# A minibinder against UPF0225 protein AUL38_09865

The binder covers a surface made mostly of loops and helices on UPF0225 protein AUL38_09865, from Actinomycetes. This surface includes a loop bearing a phenylalanine and a stretch rich in proline and alanine, with arginines alongside.

Target sequence: MSSSDLDATIPCPCGLGSPYAACCGPIHDGRPAPTASQLMRSRYSAFALGLSDYLLRSWHASTRPSELELDADTRWLRLIIESAEHGGPFDAAGTVTFAAIGRTPEGRFEQRERSRFVREGGNWFYVDGDEPQA

Starting binder, 77 residues: KKLKKLEYVTQVTKEQLEAFLKNPDEYATNVFWYIHANSDDEELRRVFARNAPFSYEYKKYEENGRYYLEFYFYYYN

This is the structural model for those sequences.
């Protein structure tokens, strides 16, 4: 059994209950995410799997950092999509509000963000985020 | 192999319809993957995972002042 078959059986880190190969994997391999929410899920999975090149590629050029170092001491445990505004298959912009739960040696933590996304040339890109409204 | 047909109807704004008409292949592709990637049916999710080739047709219509796109997707399972 090849390593690609093993990747097909791992659960997708994004938490939808599908295997990685049937969820975020195709998007990591170059298929455009159809919606902002799917791009958000694919980026969460990339953080969990350490795919820094994918994170940079899916970042809008206007806000993309020149380099990205992921914290090796952070384990991402769960993603909760709280809401989305626009970002559908026919939209050119949208926002996704989420909570990401992680763990470091100091303990569990939660990061919440309202992320903005734009669609250009058939691809969704992450732009930036801020603290969601309480 | 059997040919599968999937129907999908959605309301769109006038602006979304105009955008679709300028680039229908791109939007139809997004809709196809959206349907399959987000399905509760595991078999449909596998269509997304294997990048199944498909063809499509569409109709546009207006009803009660609202705009609609109706898609028909054809692919092999």

At the start, binder residues T10, V12, Q16, F20, Y27, V31, L69 and F71 form a pocket around target F90. Binder helix 2 also reaches target P34 and R119, while helix 3 lies against target A22, P26, I27 and R31.

All structures and outcomes here are computed predictions, plausible but unverified by measurement. Each variant is built from and compared with the parent, meaning the best design so far.

## The pocket around target F90

Variant 1 is F20->R + N30->L. In the parent, binder F20 on helix 1 rests against target F90, and binder N30 on helix 2 meets target P34. When assessed, the variant is predicted to underperform the parent by a wide margin. It cannot be placed reliably on the target. A charge in the nonpolar pocket is a plausible cause, but the effects of the two substitutions cannot be separated. Neither is kept.

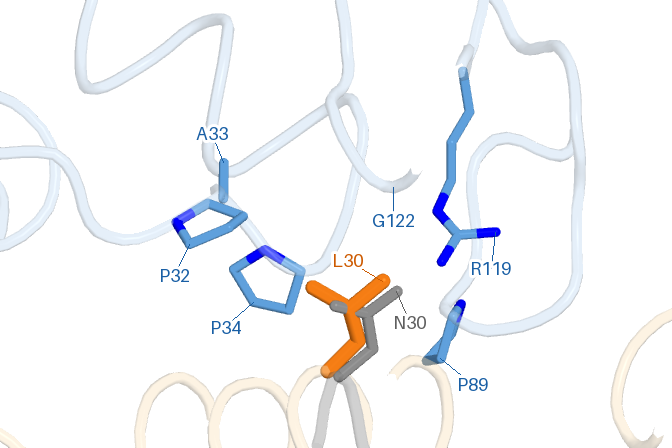
N30->L, with the variant laid onto the parent's pose, showing the old side chain in gray, the new one in orange and target residues including P34, P89 and R119 in blue. Only one of the repeated predictions is pictured each time, with dashes for its possible hydrogen bonds; some don't hold up in repeat predictions, and the text doesn't count them.

The V12->W variant changes a strand 1 residue that contacts target F90. Toward the target, it is predicted to be much the weaker binder. No dependable bound arrangement emerges, possibly because the indole takes up the room that the target's ring needs. The parent stays.

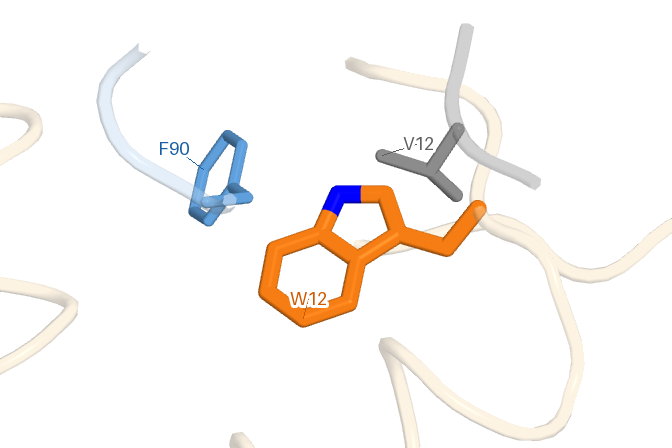
Binder V12->W beside target F90.

L69->R replaces a strand 3 leucine that also lies against target F90. Predicted binding is greatly diminished, and the substitution is dropped. The binder's position becomes uncertain; a long, charged side chain probably makes a poor wall for a hydrophobic pocket.

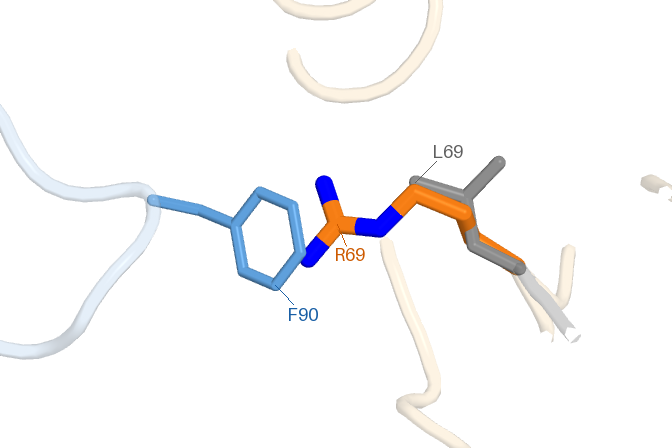
Binder L69->R and target F90, with the variant superimposed on the parent's pose.

V12->L lengthens the strand 1 valine next to target F90 by one carbon. For binding to the target, it is predicted to be beneficial. Leucine touches the same ring, so the likely gain is a closer fit, with more reach than valine and less bulk than tryptophan. This variant becomes the parent.

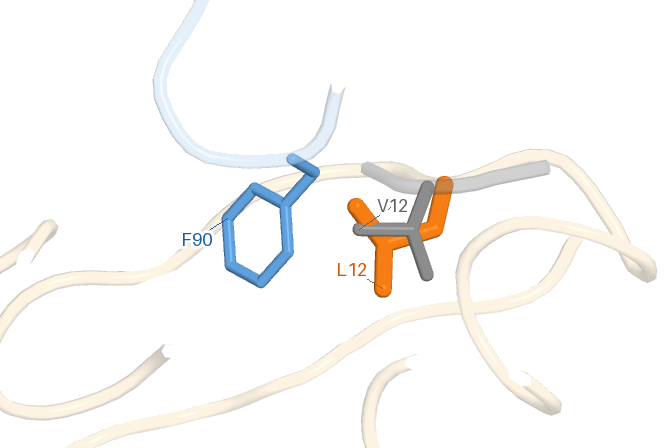
Binder V12->L beside target F90.

## Helices 2 and 3 and the region of target R31

W33->E replaces a helix 2 tryptophan lying across target R31 and P34. Carrying it, the modelled complex appears far less stable than the parent. Binder E33 hydrogen-bonds to target Q38, and binder Q16 gains a bond to the backbone of target F90. However, target R119 loses its salt bridge with binder E26, along with its hydrogen bond and packing with binder Y27. The broad indole probably helps seat the whole helix, and W33 stays.

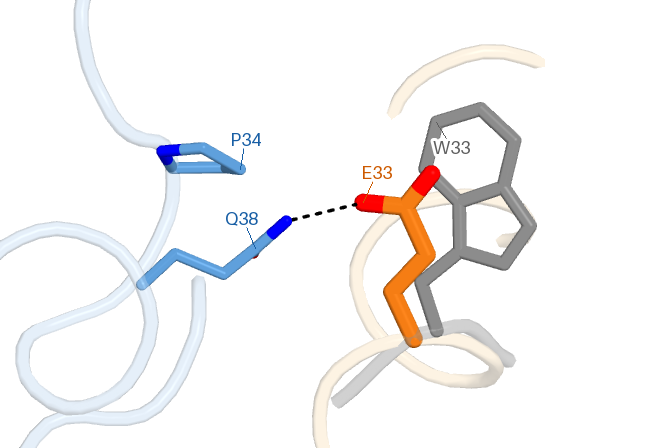
Binder W33->E with target P34 and Q38, the parent being laid onto the variant's pose.

F48->Y adds a hydroxyl to a helix 3 ring that contacts target P26, I27 and R31; the residue's backbone also hydrogen-bonds to that arginine. The computed effect on binding is positive. Binder Y48 trades target I27 for A22 and keeps the rest. Elsewhere, binder N30 gains a hydrogen bond to the backbone of target P89, and binder W33 leaves target P34. The hydroxyl has no evident hydrogen-bond partner on the target, so the gain may come from a shift in seating. Y48 is carried forward.

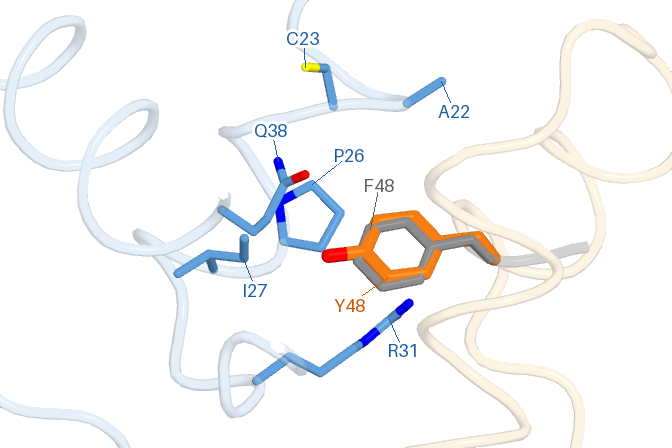
Binder F48->Y among target A22, C23, P26, I27, R31 and Q38.

N30->L + Y48->W changes both the asparagine bonded to the backbone of target P89 and the tyrosine against target A22, P26 and R31. On assessment, this binder is expected to outperform the parent. Binder L30 rests on target P34. Binder W48 spans target P26, I27, R31 and P34, keeps its backbone bond to the arginine, and hydrogen-bonds to the backbone of target C23. Binder W33 picks up target P32 and P34, while binder Y27 loses its packing against target R119. More nonpolar surface over the prolines and an indole NH able to donate a hydrogen bond may both help, though neither substitution can be credited alone. Both enter the parent.

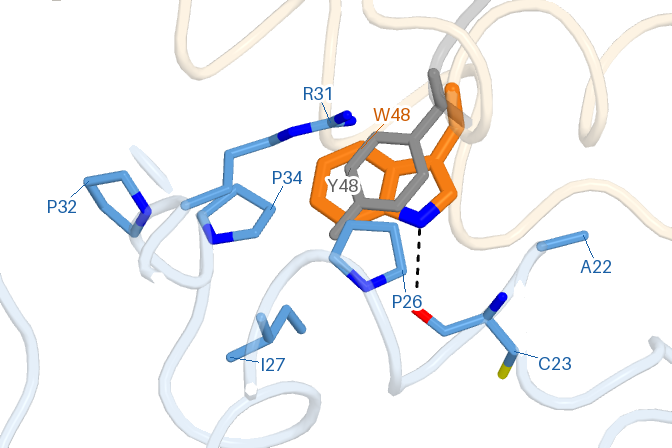
Binder Y48->W among target residues including C23, P26, I27, R31 and P34.

The N51->E variant alters a binder loop residue that leans on target R31. It is predicted to be by far the weaker binder. E51 keeps that contact and adds a salt bridge to the arginine, so the contacts do not explain the loss. In general, an exposed ion pair need not repay the cost of shedding water and fixing a long side chain in place. The parent is unchanged.

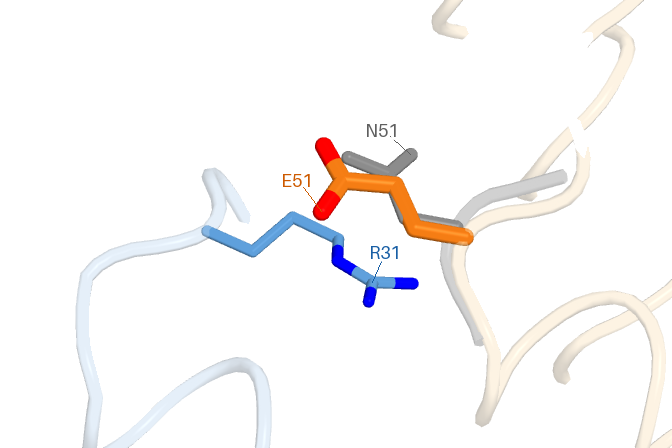
Binder N51->E beside target R31.

N51->D puts an acid of asparagine's size against target R31. Predicted binding is preserved. Binder D51 touches the arginine without forming a salt bridge, and its tolerance suggests that glutamate's penalty involves length or geometry more than charge alone. The parent retains N51.

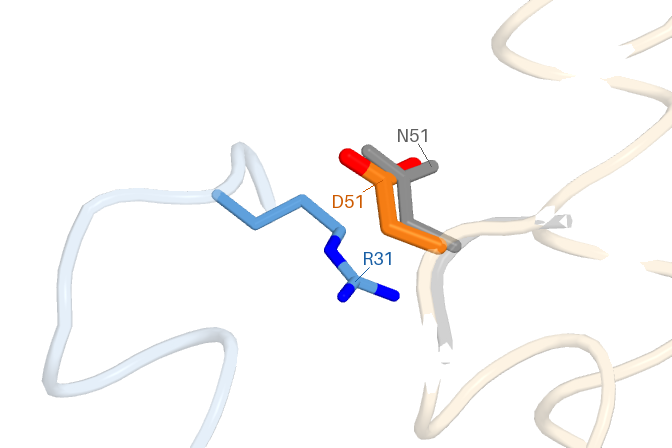
Binder N51->D beside target R31.

## Strand 3 and helix 2

L69->Y puts a phenol in place of the leucine touching target F90. For binding, it is predicted to be strongly detrimental. Binder Y69 makes no lasting contact with the target, perhaps because a rigid ring with a polar tip cannot fit the leucine's space. It is not kept.

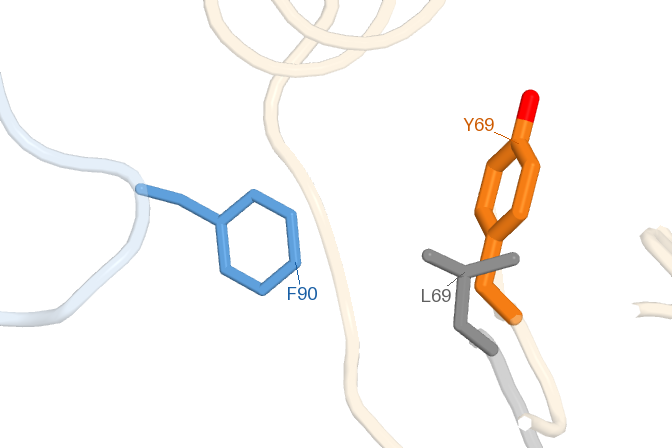
Binder L69->Y with target F90.

A37->G removes a helix 2 methyl group from a residue that only grazes target L16 and Q38. With this substitution, the computed complex appears more stable than the parent. The backbone of binder G37 hydrogen-bonds to target Q38, and binder W48 gains contact with target A22. Glycine usually costs helix stability, but here it may allow a closer approach. G37 joins the parent.

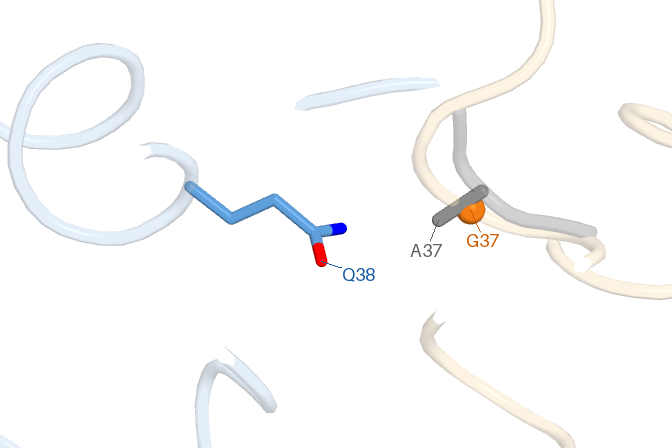
Binder A37->G beside target Q38.

L30->K replaces the helix 2 leucine resting on target P34. The predicted effect on binding is sharply negative. Binder K30 lies instead against target P89 and R119, bringing two positive charges together. Binder V31 gains contact with target P89 and binder N51 hydrogen-bonds to target R31, but binder W48 loses its bond to target C23. Charge repulsion and the lost leucine packing are the likely costs, and L30 stays.

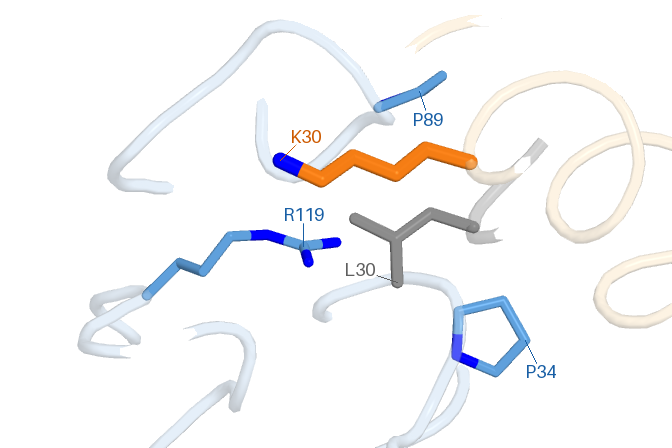
Binder L30->K with target P34, P89 and R119.

## The walls and rim of the F90 pocket

L69->F exchanges the leucine against target F90 for a wholly nonpolar ring. Once assessed, the binder is predicted to underperform the parent. Binder F69 holds no consistent contact with the target, which suggests that hydrophobicity is insufficient without a suitable shape. The variant is set aside.

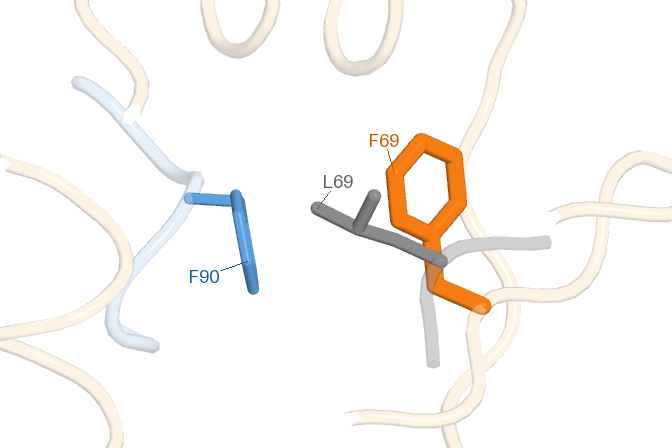
Binder L69->F with target F90.

The L12->V variant shortens the strand 1 side chain touching target F90. Toward the target, it is expected to be a much weaker binder. Valine still reaches the ring, but presumably fills the pocket less completely. This agrees with the earlier comparison of the two residues, and L12 is retained.

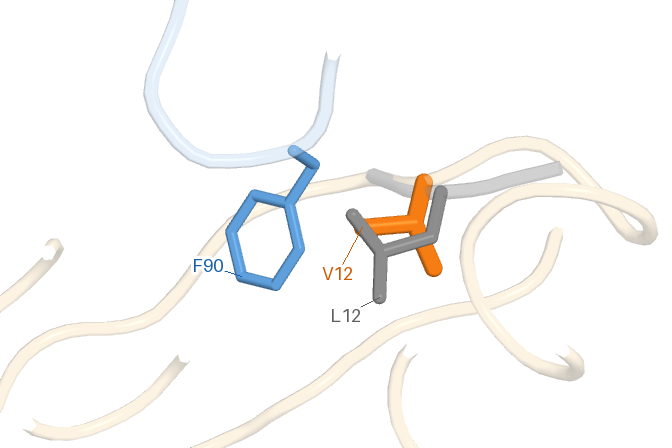
Binder L12->V beside target F90.

Q16->F replaces a helix 1 glutamine that lies against target F90 and hydrogen-bonds to both that residue's backbone and target D91. Modelled binding is severely diminished, with no trustworthy placement of the binder. Phenylalanine cannot supply the amide's hydrogen bonds, which probably secure the target loop at the pocket's rim. The parent keeps Q16.

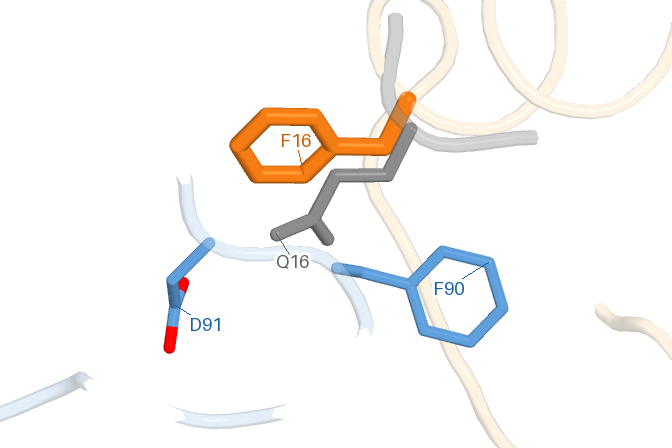
Binder Q16->F with target F90 and D91.

L69->V puts a shorter, beta-branched residue where leucine meets target F90. For binding to the target, it is computed to be detrimental. Binder V69 has no persistent target contact, and binder W48 loses touch with target A22. Valine seems too short, so leucine remains, favored over both the smaller and the larger residues tried here.

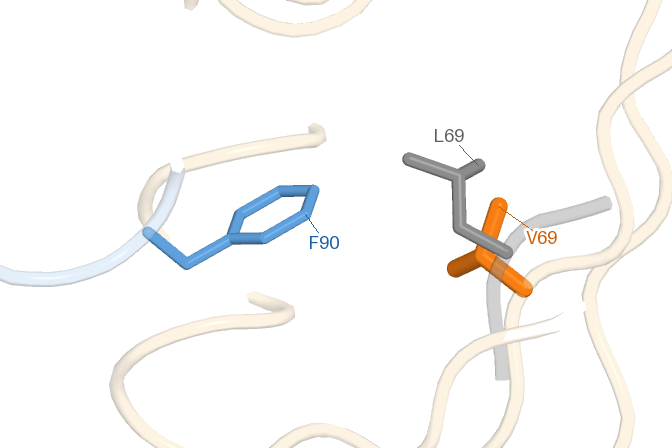
Binder L69->V with target F90.

## Helix 3 and the binder's strands

A49->E + N51->D introduces acids at the helix 3 alanine touching target A22 and the loop asparagine touching target R31. Carrying both, the predicted complex appears less stable than the parent. Binder E49 contacts target A21 and A22, while binder D51 stays on the arginine. Because N51->D alone is neutral in an earlier parent, suspicion falls on placing glutamate against nonpolar alanines, although the combined charge could also matter. Neither substitution is kept.

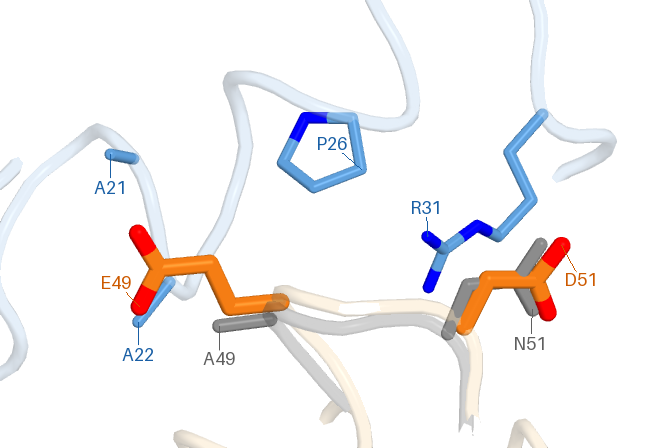
Binder A49->E + N51->D with target A21, A22, P26 and R31.

F71->W enlarges a strand 3 ring that sits against target F90. The modelled effect on binding is negative. Binder W71 only brushes the target's ring. Binder W48 loses target A22 and exchanges its hydrogen bond to target C23 for simple packing, while the backbone of binder A49 gains a bond to target R31. A poorly fitting indole may shift the binder enough to affect helix 3. F71 stays.

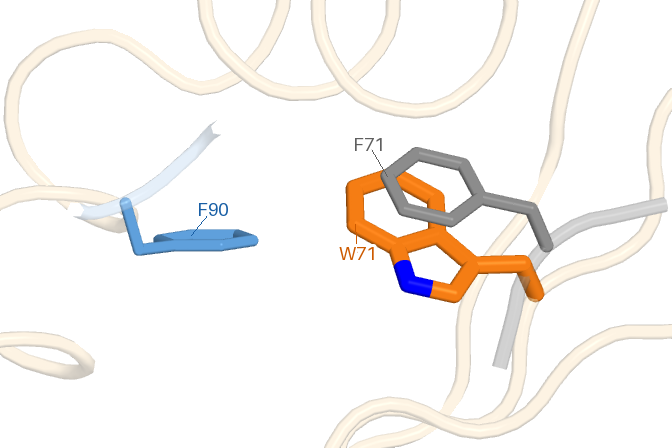
Binder F71->W with target F90.

L12->V + W48->F shrinks both the leucine against target F90 and the tryptophan that covers target A22, P26, I27 and R31 and bonds to target C23. In this assessment, the binder is predicted to fall far short of the parent. Binder V12 still touches target F90, and binder F48 keeps the tryptophan's contacts except those with target A22 and C23. Binder W33 leaves target P34, and binder Y27 regains packing with target R119. Since L12->V alone carries a large penalty, the share due to W48->F is unknown. The parent stands.

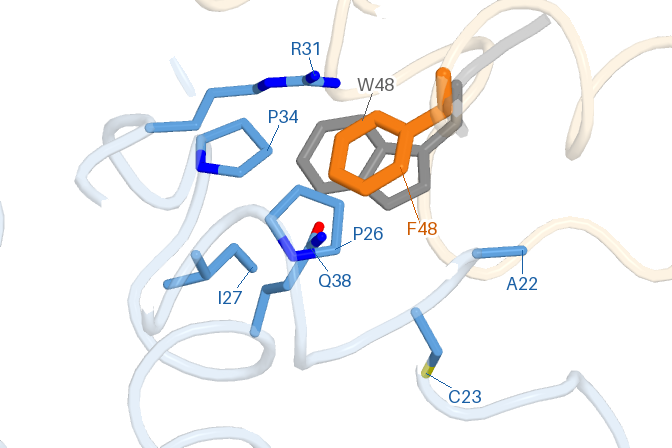
Binder W48->F among target residues including A22, C23, P26, I27 and R31.

## The whole interface

The best design overall is the variant that adds A37->G. Relative to the start it carries V12->L + N30->L + A37->G + F48->W. It is predicted to bind far better than the starting binder, and its interface is modelled with confidence.

Final binder: KKLKKLEYVTQLTKEQLEAFLKNPDEYATLVFWYIHGNSDDEELRRVWARNAPFSYEYKKYEENGRYYLEFYFYYYN

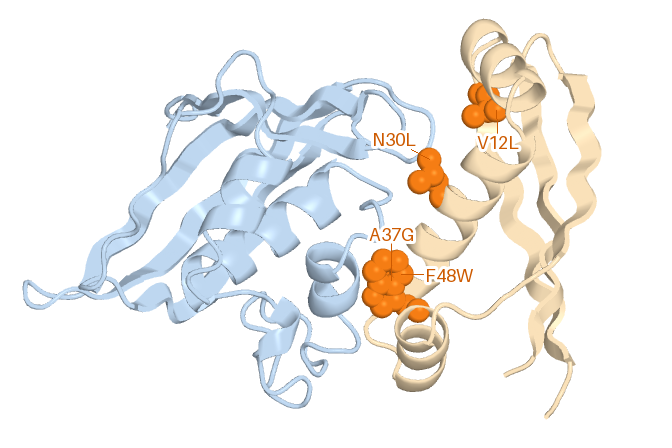
The final complex, with the target in pale blue, the binder in pale orange and the side chains that differ from the start as orange spheres.

The predictions favor a closely fitted, nonpolar pocket around target F90. Binder positions 12 and 69 do best with leucine, and position 71 prefers phenylalanine to tryptophan, with binder T10, F20, Y27 and V31 completing the lining. At the rim, they favor glutamine at binder position 16, which can hydrogen-bond to the target loop.

Along the proline-rich stretch, the favored binder offers broad nonpolar surfaces: W33 across target R31, P32 and P34, and L30 on target P34. Binder position 48 suits a large aromatic residue with a polar group, although tryptophan's advantage is seen only together with L30. Glycine at binder position 37 appears to let the backbone reach target Q38, and binder E26 and Y27 supply polar partners for target R119. Binder position 49 is best left as alanine on the available evidence, while position 51 accepts asparagine or aspartate.

The predictions argue against charge, larger rings or shortened side chains in the pocket for target F90. They also disfavor lysine at binder position 30, close to target R119, and glutamate at binder positions 33, 51 and probably 49, even where it adds a hydrogen bond or a salt bridge.